Engineer: The target is a bacterial bAvd family protein, from a diversity-generating retroelement. How does our minibinder sit on it?

Target: MRDFRKYDVYHDAIEFAISIYKTTGSFPDAEKFNLVSQLQRAAVSISANVAEGAGRSTSKDFARFISQSLGSANECETLLVIASRLNLVADLELNHLIEDLQSIQKRLAGLRKTLLSSNTSNKYH

Starting design: DEFFEDPETREMIRVLLEFLVELRREYVPRGISPEEFLRQFFPRMDEEAFRALLRLYEEIEREQQ

Folding the sequences together gives this model.
């Protein structure tokens, strides 16, 4: 049976990163050095960490990269809140981005829980 | 080597790199090299794996031209 959870959340993380690049393209030049670059990096890192972790030989190592992916997602959420407080993104667009991000966070947390509770005999002896 | 040995992982990596090639072309200033662009997303990847990733990125970039 195919584990569609990592494929679905992975592609959704890529789509989220696309949305971040489109949204930050409209930010004033004064904010582009720090806020834009941090948001863009963190957004792509969600999927990049999933991909890097998927190549690891144990579920424990994969779970560690999912933890890093969650860290990147949390960074995105914090930076979006900051962008909202600075009036850089409209409330409607912010709400859509946060909804997508929180869905990704929940699915990544579920994947990590599964990986930590799965058969891990190859990581011990 | 474990990064590229798993067929599922290779497929995921290619999908991501295809997206990153398009992203850099469309949204990233031309002065930012592929190496500089990719390293920010894989900051802790060992150099051997990263060079392989970069080679694949550049292959995809050429194929899309």
């Amino acid at each position: 049976m195919r584990d569609f959870r990592k494929y679905d959340v992975y592609h959704d993380a890529i789509e989220f990163a696309i949305s971040i690049y489109k949204t930050t393209g409209s930010f004033p030049d004064a904010e582009k050095f720090n806020l834009v670059s941090q948001l863009q990096r963190a957004a792509v890192s969600i999927s990049a960490n999933v991909a890097e972790g998927a190549g690891r030989s144990t579920s424990k190592d994969f779970a560690r990269f999912i933890s890093q992916s969650l860290g990147s997602a949390n960074e995105c959420e914090t930076l979006l809140v900051i962008a909202s407080r600075l009036n850089l993104v409209a409330d409607l667009e912010l709400n859509h981005l946060i909804e997508d991000l929180q869905s990704i966070q929940k699915r990544l947390a579920g994947l990590r829980k599964t990986l930590l509770s799965s058969n891990t005999s190859n990581k011990y002896h | 080597d474990e990064f590229f040995e798993d067929p599922e992982t290779r497929e995921m990596i290619r999908v991501l790199l295809e997206f990153l090639v398009e992203l850099r072309r469309e949204y990233v200033p031309r002065g930012i090299s592929p190496e500089e662009f990719l390293r920010q997303f894989f900051p802790r990847m060992d150099e051997e794996a990263f060079r392989a990733l970069l080679r694949l990125y550049e292959e995809i970039e050429r194929e899309q031209q």

Analyst: Its first helix lies across a largely helical face. Binder Met12, Leu16 and Phe19 cover target Tyr10, Ile14, Ile18 and Ala48, while binder Leu23 and Tyr27 meet Tyr21. From the second helix and the following loop, Phe41 rests on target Arg41 and Val44, and Phe42 on Ala48 and Glu52. All structures and binding outcomes here are computed, not measured.

Engineer: What does V15I+L23F do?

Analyst: It is a much poorer predicted binder than the start, our baseline. Ile15 still touches target His11, and Phe23 adds target Gln40 to Tyr21, but binder Leu16 loses target Ile14. The extra bulk may shift the helix.

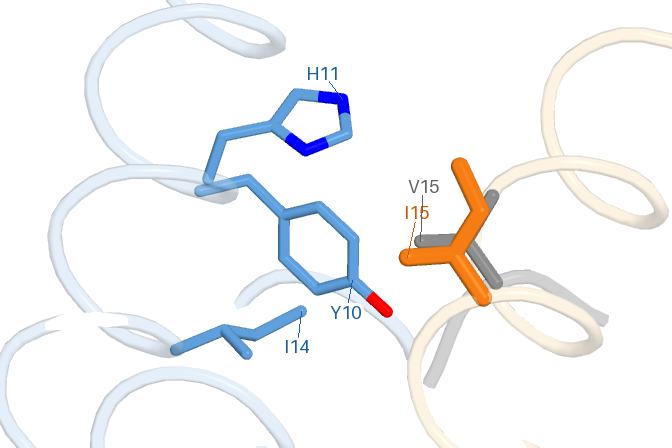
V15I beside target Tyr10, His11 and Ile14, with the old side chain gray, the new one orange and target residues blue. In every panel, a dashed line is a polar contact in that particular model; the text follows the consensus of the predictions, so the two can differ.

Engineer: And L23M+F41Y+F42M?

Analyst: Predicted binding is far poorer. Met23 and Tyr41 keep their partners, but Met42 only grazes target Ala48 and Glu52, and binder Leu16 again loses target Ile14. A flexible chain may cover that patch less well than a ring.

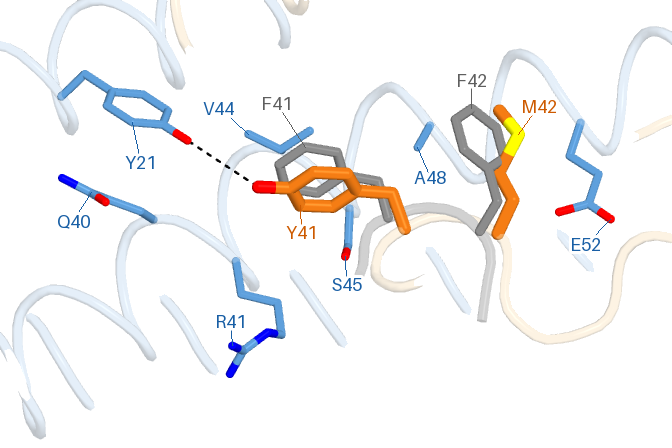
F41Y and F42M with target Arg41, Val44, Ala48 and Glu52.

Engineer: What about M12L+L23F?

Analyst: Another much poorer predicted binder. Leu12 keeps target Tyr10 and gains Tyr7, but gives up Val50 and Ala54. Phe23 again reaches target Gln40. Its presence in two poor rounds makes it suspect, without proving it responsible.

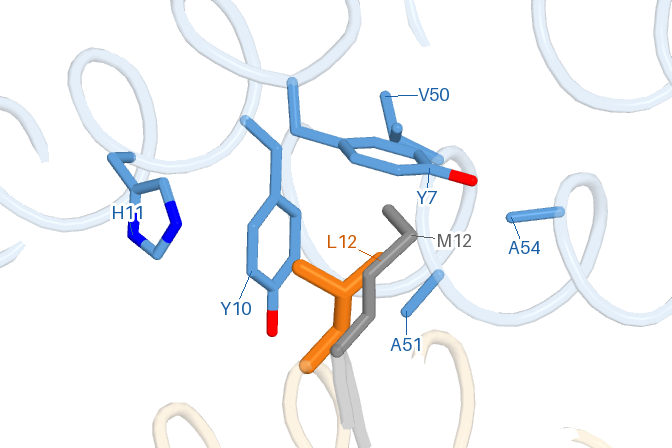
M12L with target Tyr7, Tyr10, Val50 and Ala54.

Engineer: How does T9Y+M12F+F37W fare?

Analyst: It is a better predicted binder and becomes the baseline. Tyr9 hydrogen-bonds to the target backbone at Ala51, where Thr9 used Ala54. Phe12 trades target Val50 for Ala51, and Trp37, like Phe37, only brushes Tyr21. Binder Leu16 gains target Tyr10 and Ser47, though binder Glu8 loses its salt bridge to Lys6. Rings plausibly suit the flat surface left by small alanines and glycine, but no swap can be credited alone.

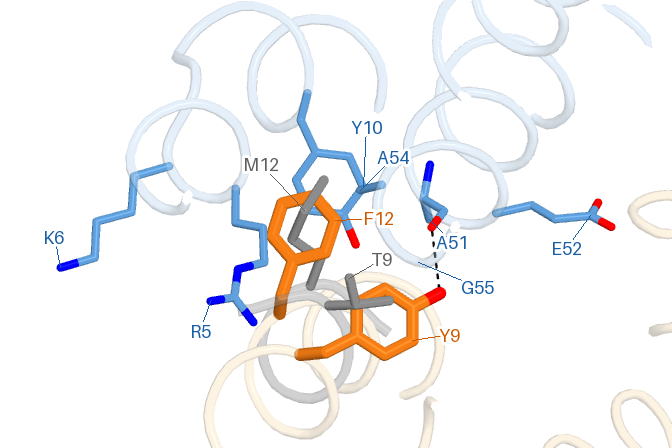
M12F and T9Y with target Tyr10, Ala51, Ala54 and Gly55.

Engineer: From there, D6E+V15Y+F19L?

Analyst: Predicted binding is about the same, so the baseline stays. Position 6 has no lasting contact either way. Tyr15 adds target Ile14, while Leu19 drops Ile14 and Ala17, keeping Ile18. The changes may offset each other, or the ring at 19 may be dispensable.

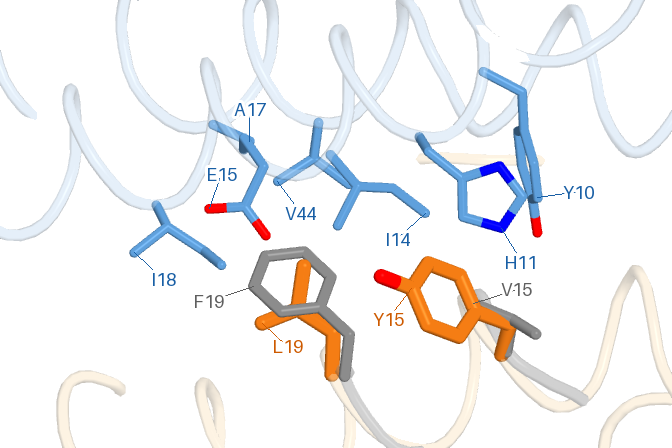
F19L and V15Y with target His11, Ile14, Ala17 and Ile18.

Engineer: What happens with Y9F+F41H?

Analyst: That gives a much poorer predicted binder. Without the hydroxyl, Phe9 loses the hydrogen bond to target Ala51, though it still lies against that stretch. The smaller, more polar His41 keeps target Val44 but loses Arg41. Either loss could matter.

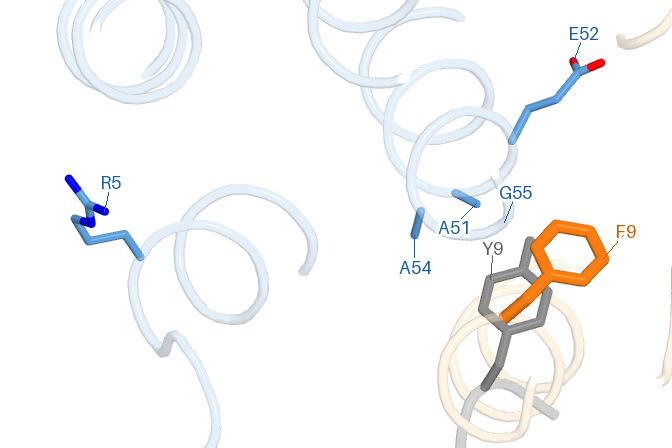
Y9F with target Ala51, Glu52, Ala54 and Gly55.

Engineer: And E8D+F12E?

Analyst: Far poorer as a predicted binder. Position 8 hardly touches the target before or after. Glu12 hydrogen-bonds to target His11 and meets Phe4 and Arg5, but abandons Ala51 and Ala54. A carboxylate probably suits that nonpolar patch badly.

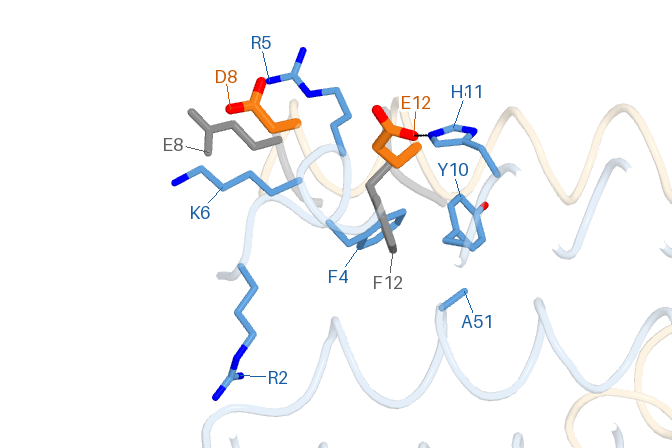
F12E and E8D with target Phe4, Arg5, Tyr10, His11 and Ala51.

Engineer: What about D6V+L16P+F41D?

Analyst: It is a much poorer predicted binder, with no reliable placement to read contacts from. Proline may disrupt the helix where Leu16 covered target Tyr10, Ile14, Ser47 and Ala48. Aspartate also puts a charge where a ring met target Val44.

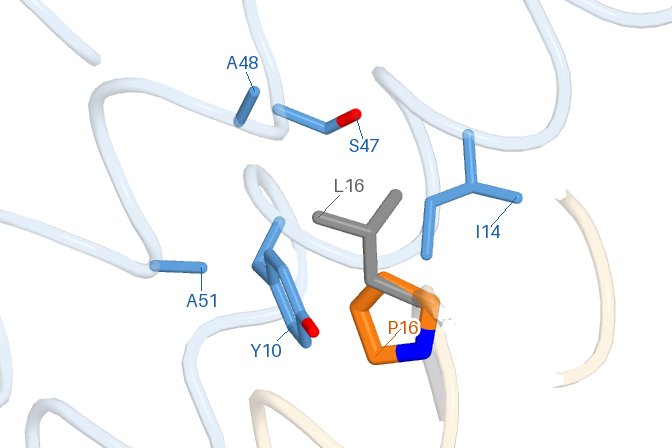
L16P, laid onto the earlier design's pose, with target Tyr10, Ile14, Ser47 and Ala48.

Engineer: How about F12W+F19E?

Analyst: This predicted binder is roughly level with the baseline, which stays. Trp12 keeps target Tyr10 and Ala54, loses Ala51, and adds Lys6, Tyr7 and Val50. Glu19 still touches target Ile14 and Ile18. Position 12 seems to have room for a larger ring, and 19 to tolerate even a charge.

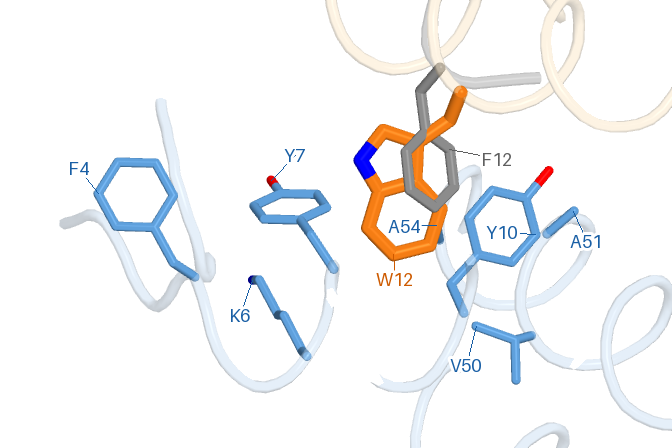
F12W with target Lys6, Tyr7, Tyr10, Val50 and Ala54.

Engineer: And L16W+F19L+F42W?

Analyst: The result is a far poorer predicted binder. Trp16 hydrogen-bonds to target Ser47 but loses Ile14, and Leu19 loses Ala17. Trp42 bonds to the target's Ala48 backbone, while binder Met45 loses Glu52. Since Leu19 was tolerated earlier, crowding by the tryptophans seems likelier.

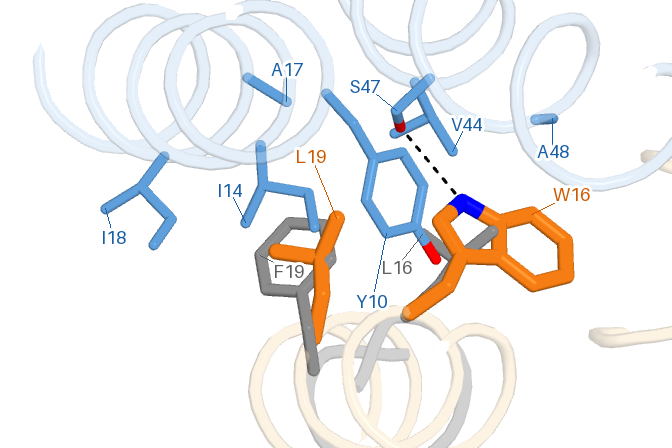
L16W and F19L with target Tyr10, Ile14, Ile18, Ser47 and Ala48.

Engineer: What does E8L+Y9L+Y27N do?

Analyst: It makes a poorer predicted binder. Leu8 finds no stable partner, and Asn27 still meets target Tyr21. Leu9 stays against target Ala54 and Gly55 but loses the Ala51 hydrogen bond, as Phe9 did, again hinting that the hydroxyl helps.

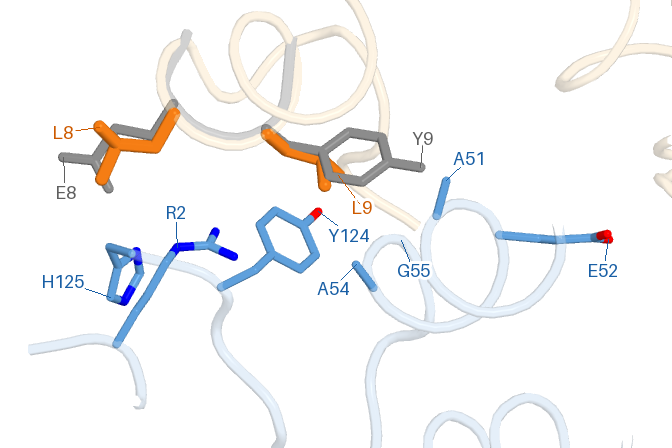
Y9L and E8L with target Arg2, Ala51, Ala54 and Gly55.

Engineer: And D6N+L23Y?

Analyst: Predicted binding is much poorer, and the complex is too uncertain to describe. Asp6 had no lasting target contact, so I suspect the ring replacing Leu23 against target Tyr21, in line with the Phe23 rounds.

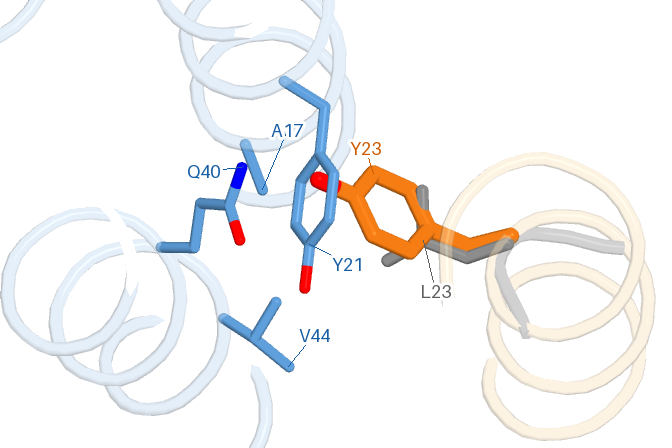
L23Y, laid onto the earlier design's pose, with target Tyr21, Gln40 and Val44.

Engineer: What about F19W+Q40H+F42D?

Analyst: A much poorer predicted binder, with no dependable arrangement. Binder Gln40 only skimmed target Arg41. Asp42 could be repelled by target Glu52, and Trp19 could crowd Ile14 and Ile18, but neither idea is tested separately.

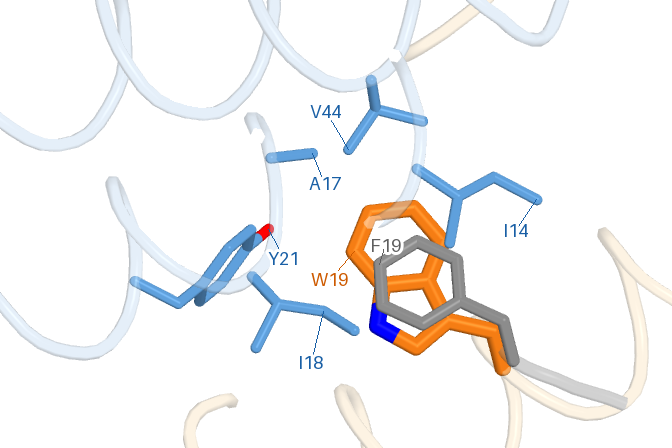
F19W with target Ile14, Ala17 and Ile18.

Engineer: How does F19M+L23E+F42Y fare?

Analyst: It too is a far poorer predicted binder, and its position is unresolved. Glu23 brings a charge to leucine's spot against target Tyr21, and Tyr42 adds a hydroxyl near Ala48 and Glu52. Both seem likelier causes than Met19, given that position's tolerance.

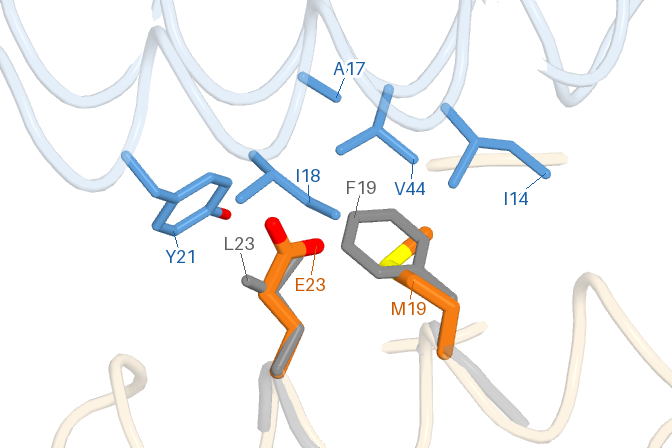
F19M and L23E, laid onto the earlier design's pose, with target Ile14, Ile18 and Tyr21.

Engineer: And L16A+L23A+F42Y?

Analyst: This is a poorer predicted binder. Ala16 keeps target Tyr10 but no longer reaches Ile14, Ser47 or Ala48, probably leaving a gap. Ala23 and Tyr42 retain their partners.

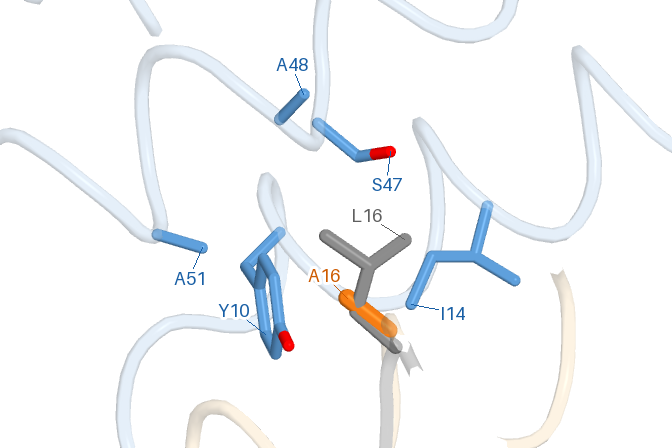
L16A with target Tyr10, Ile14, Ser47 and Ala48.

Engineer: What about F3L+F42Y?

Analyst: Predicted binding comes out poorer. Position 3 has no lasting contact either way, and Tyr42 only grazes target Ala48 and Glu52. Binder Glu8 regains its salt bridge, but binder Tyr9 loses its hydrogen bond and Leu16 its packing with target Tyr10. The added hydroxyl may unsettle the fit.

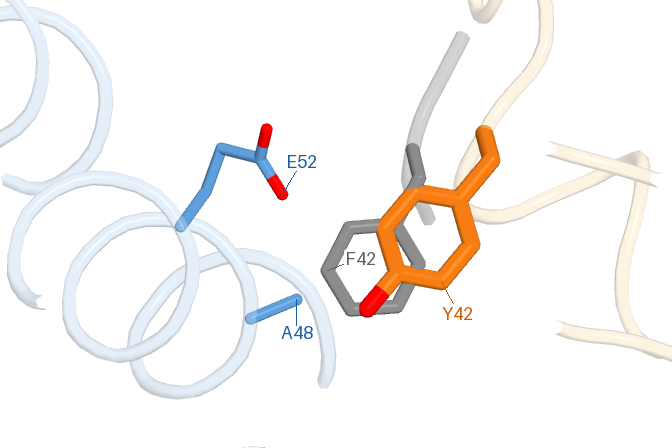
F42Y with target Ala48 and Glu52.

Engineer: What does I13V+F19A do?

Analyst: It yields a better predicted binder, which becomes the baseline. Val13 only brushes target Tyr10 and Ala51, and Ala19 scarcely reaches Ile14 and Ile18. Binder Leu20 gains target Val44, while Phe12 loses Ala51. These contacts do not explain the gain, though smaller side chains might let the helix settle.

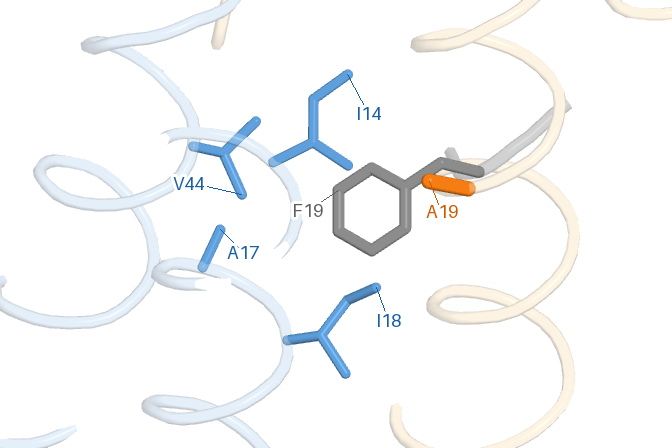
F19A with target Ile14, Ala17, Ile18 and Val44.

Engineer: From there, L20M+L23R+Y27F?

Analyst: It is a much poorer predicted binder. Met20 and Phe27 keep their partners, but Arg23 loses target Ile18, retaining only Tyr21, and binder Tyr9 loses target Phe4. A charge may be unwelcome at that hydrophobic spot.

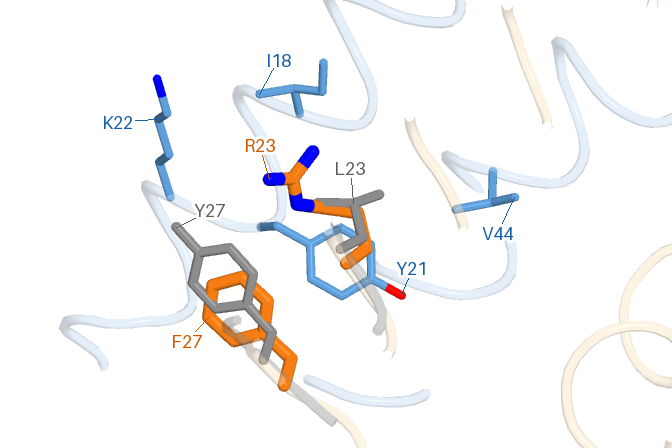
L23R and Y27F with target Ile18, Tyr21 and Lys22.

Engineer: Which design comes out best?

Analyst: The one carrying T9Y+M12F+I13V+F19A+F37W. It is a better predicted binder than the start, with a confidently modelled interface.

Final design: DEFFEDPEYREFVRVLLEALVELRREYVPRGISPEEWLRQFFPRMDEEAFRALLRLYEEIEREQQ

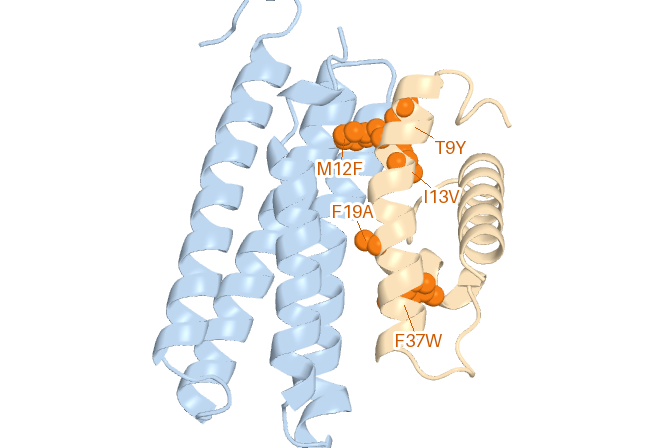
The whole final complex, with the target pale blue, the binder pale orange and side chains changed from the start as orange spheres.

Engineer: So what does this target want?

Analyst: The predictions favor well-fitted hydrophobic side chains, though swaps came in groups, so each preference is an inference. Binder position 9 suits tyrosine, bonding to the target's Ala51 backbone, and 12 an aromatic ring against Tyr10 and Ala54. Leucine is favored at 16, between target Tyr10, Ile14 and Ala48, and at 23, against Ile18 and Tyr21. Phenylalanine is favored at 41, on target Arg41 and Val44, and at 42, on Ala48 and Glu52. Positions 13 and 19 can be small.

The predictions argue against charges at 12, 23, 41 and 42, proline or tryptophan at 16, and rings at 23. They also show that a new hydrogen bond need not make up for lost packing.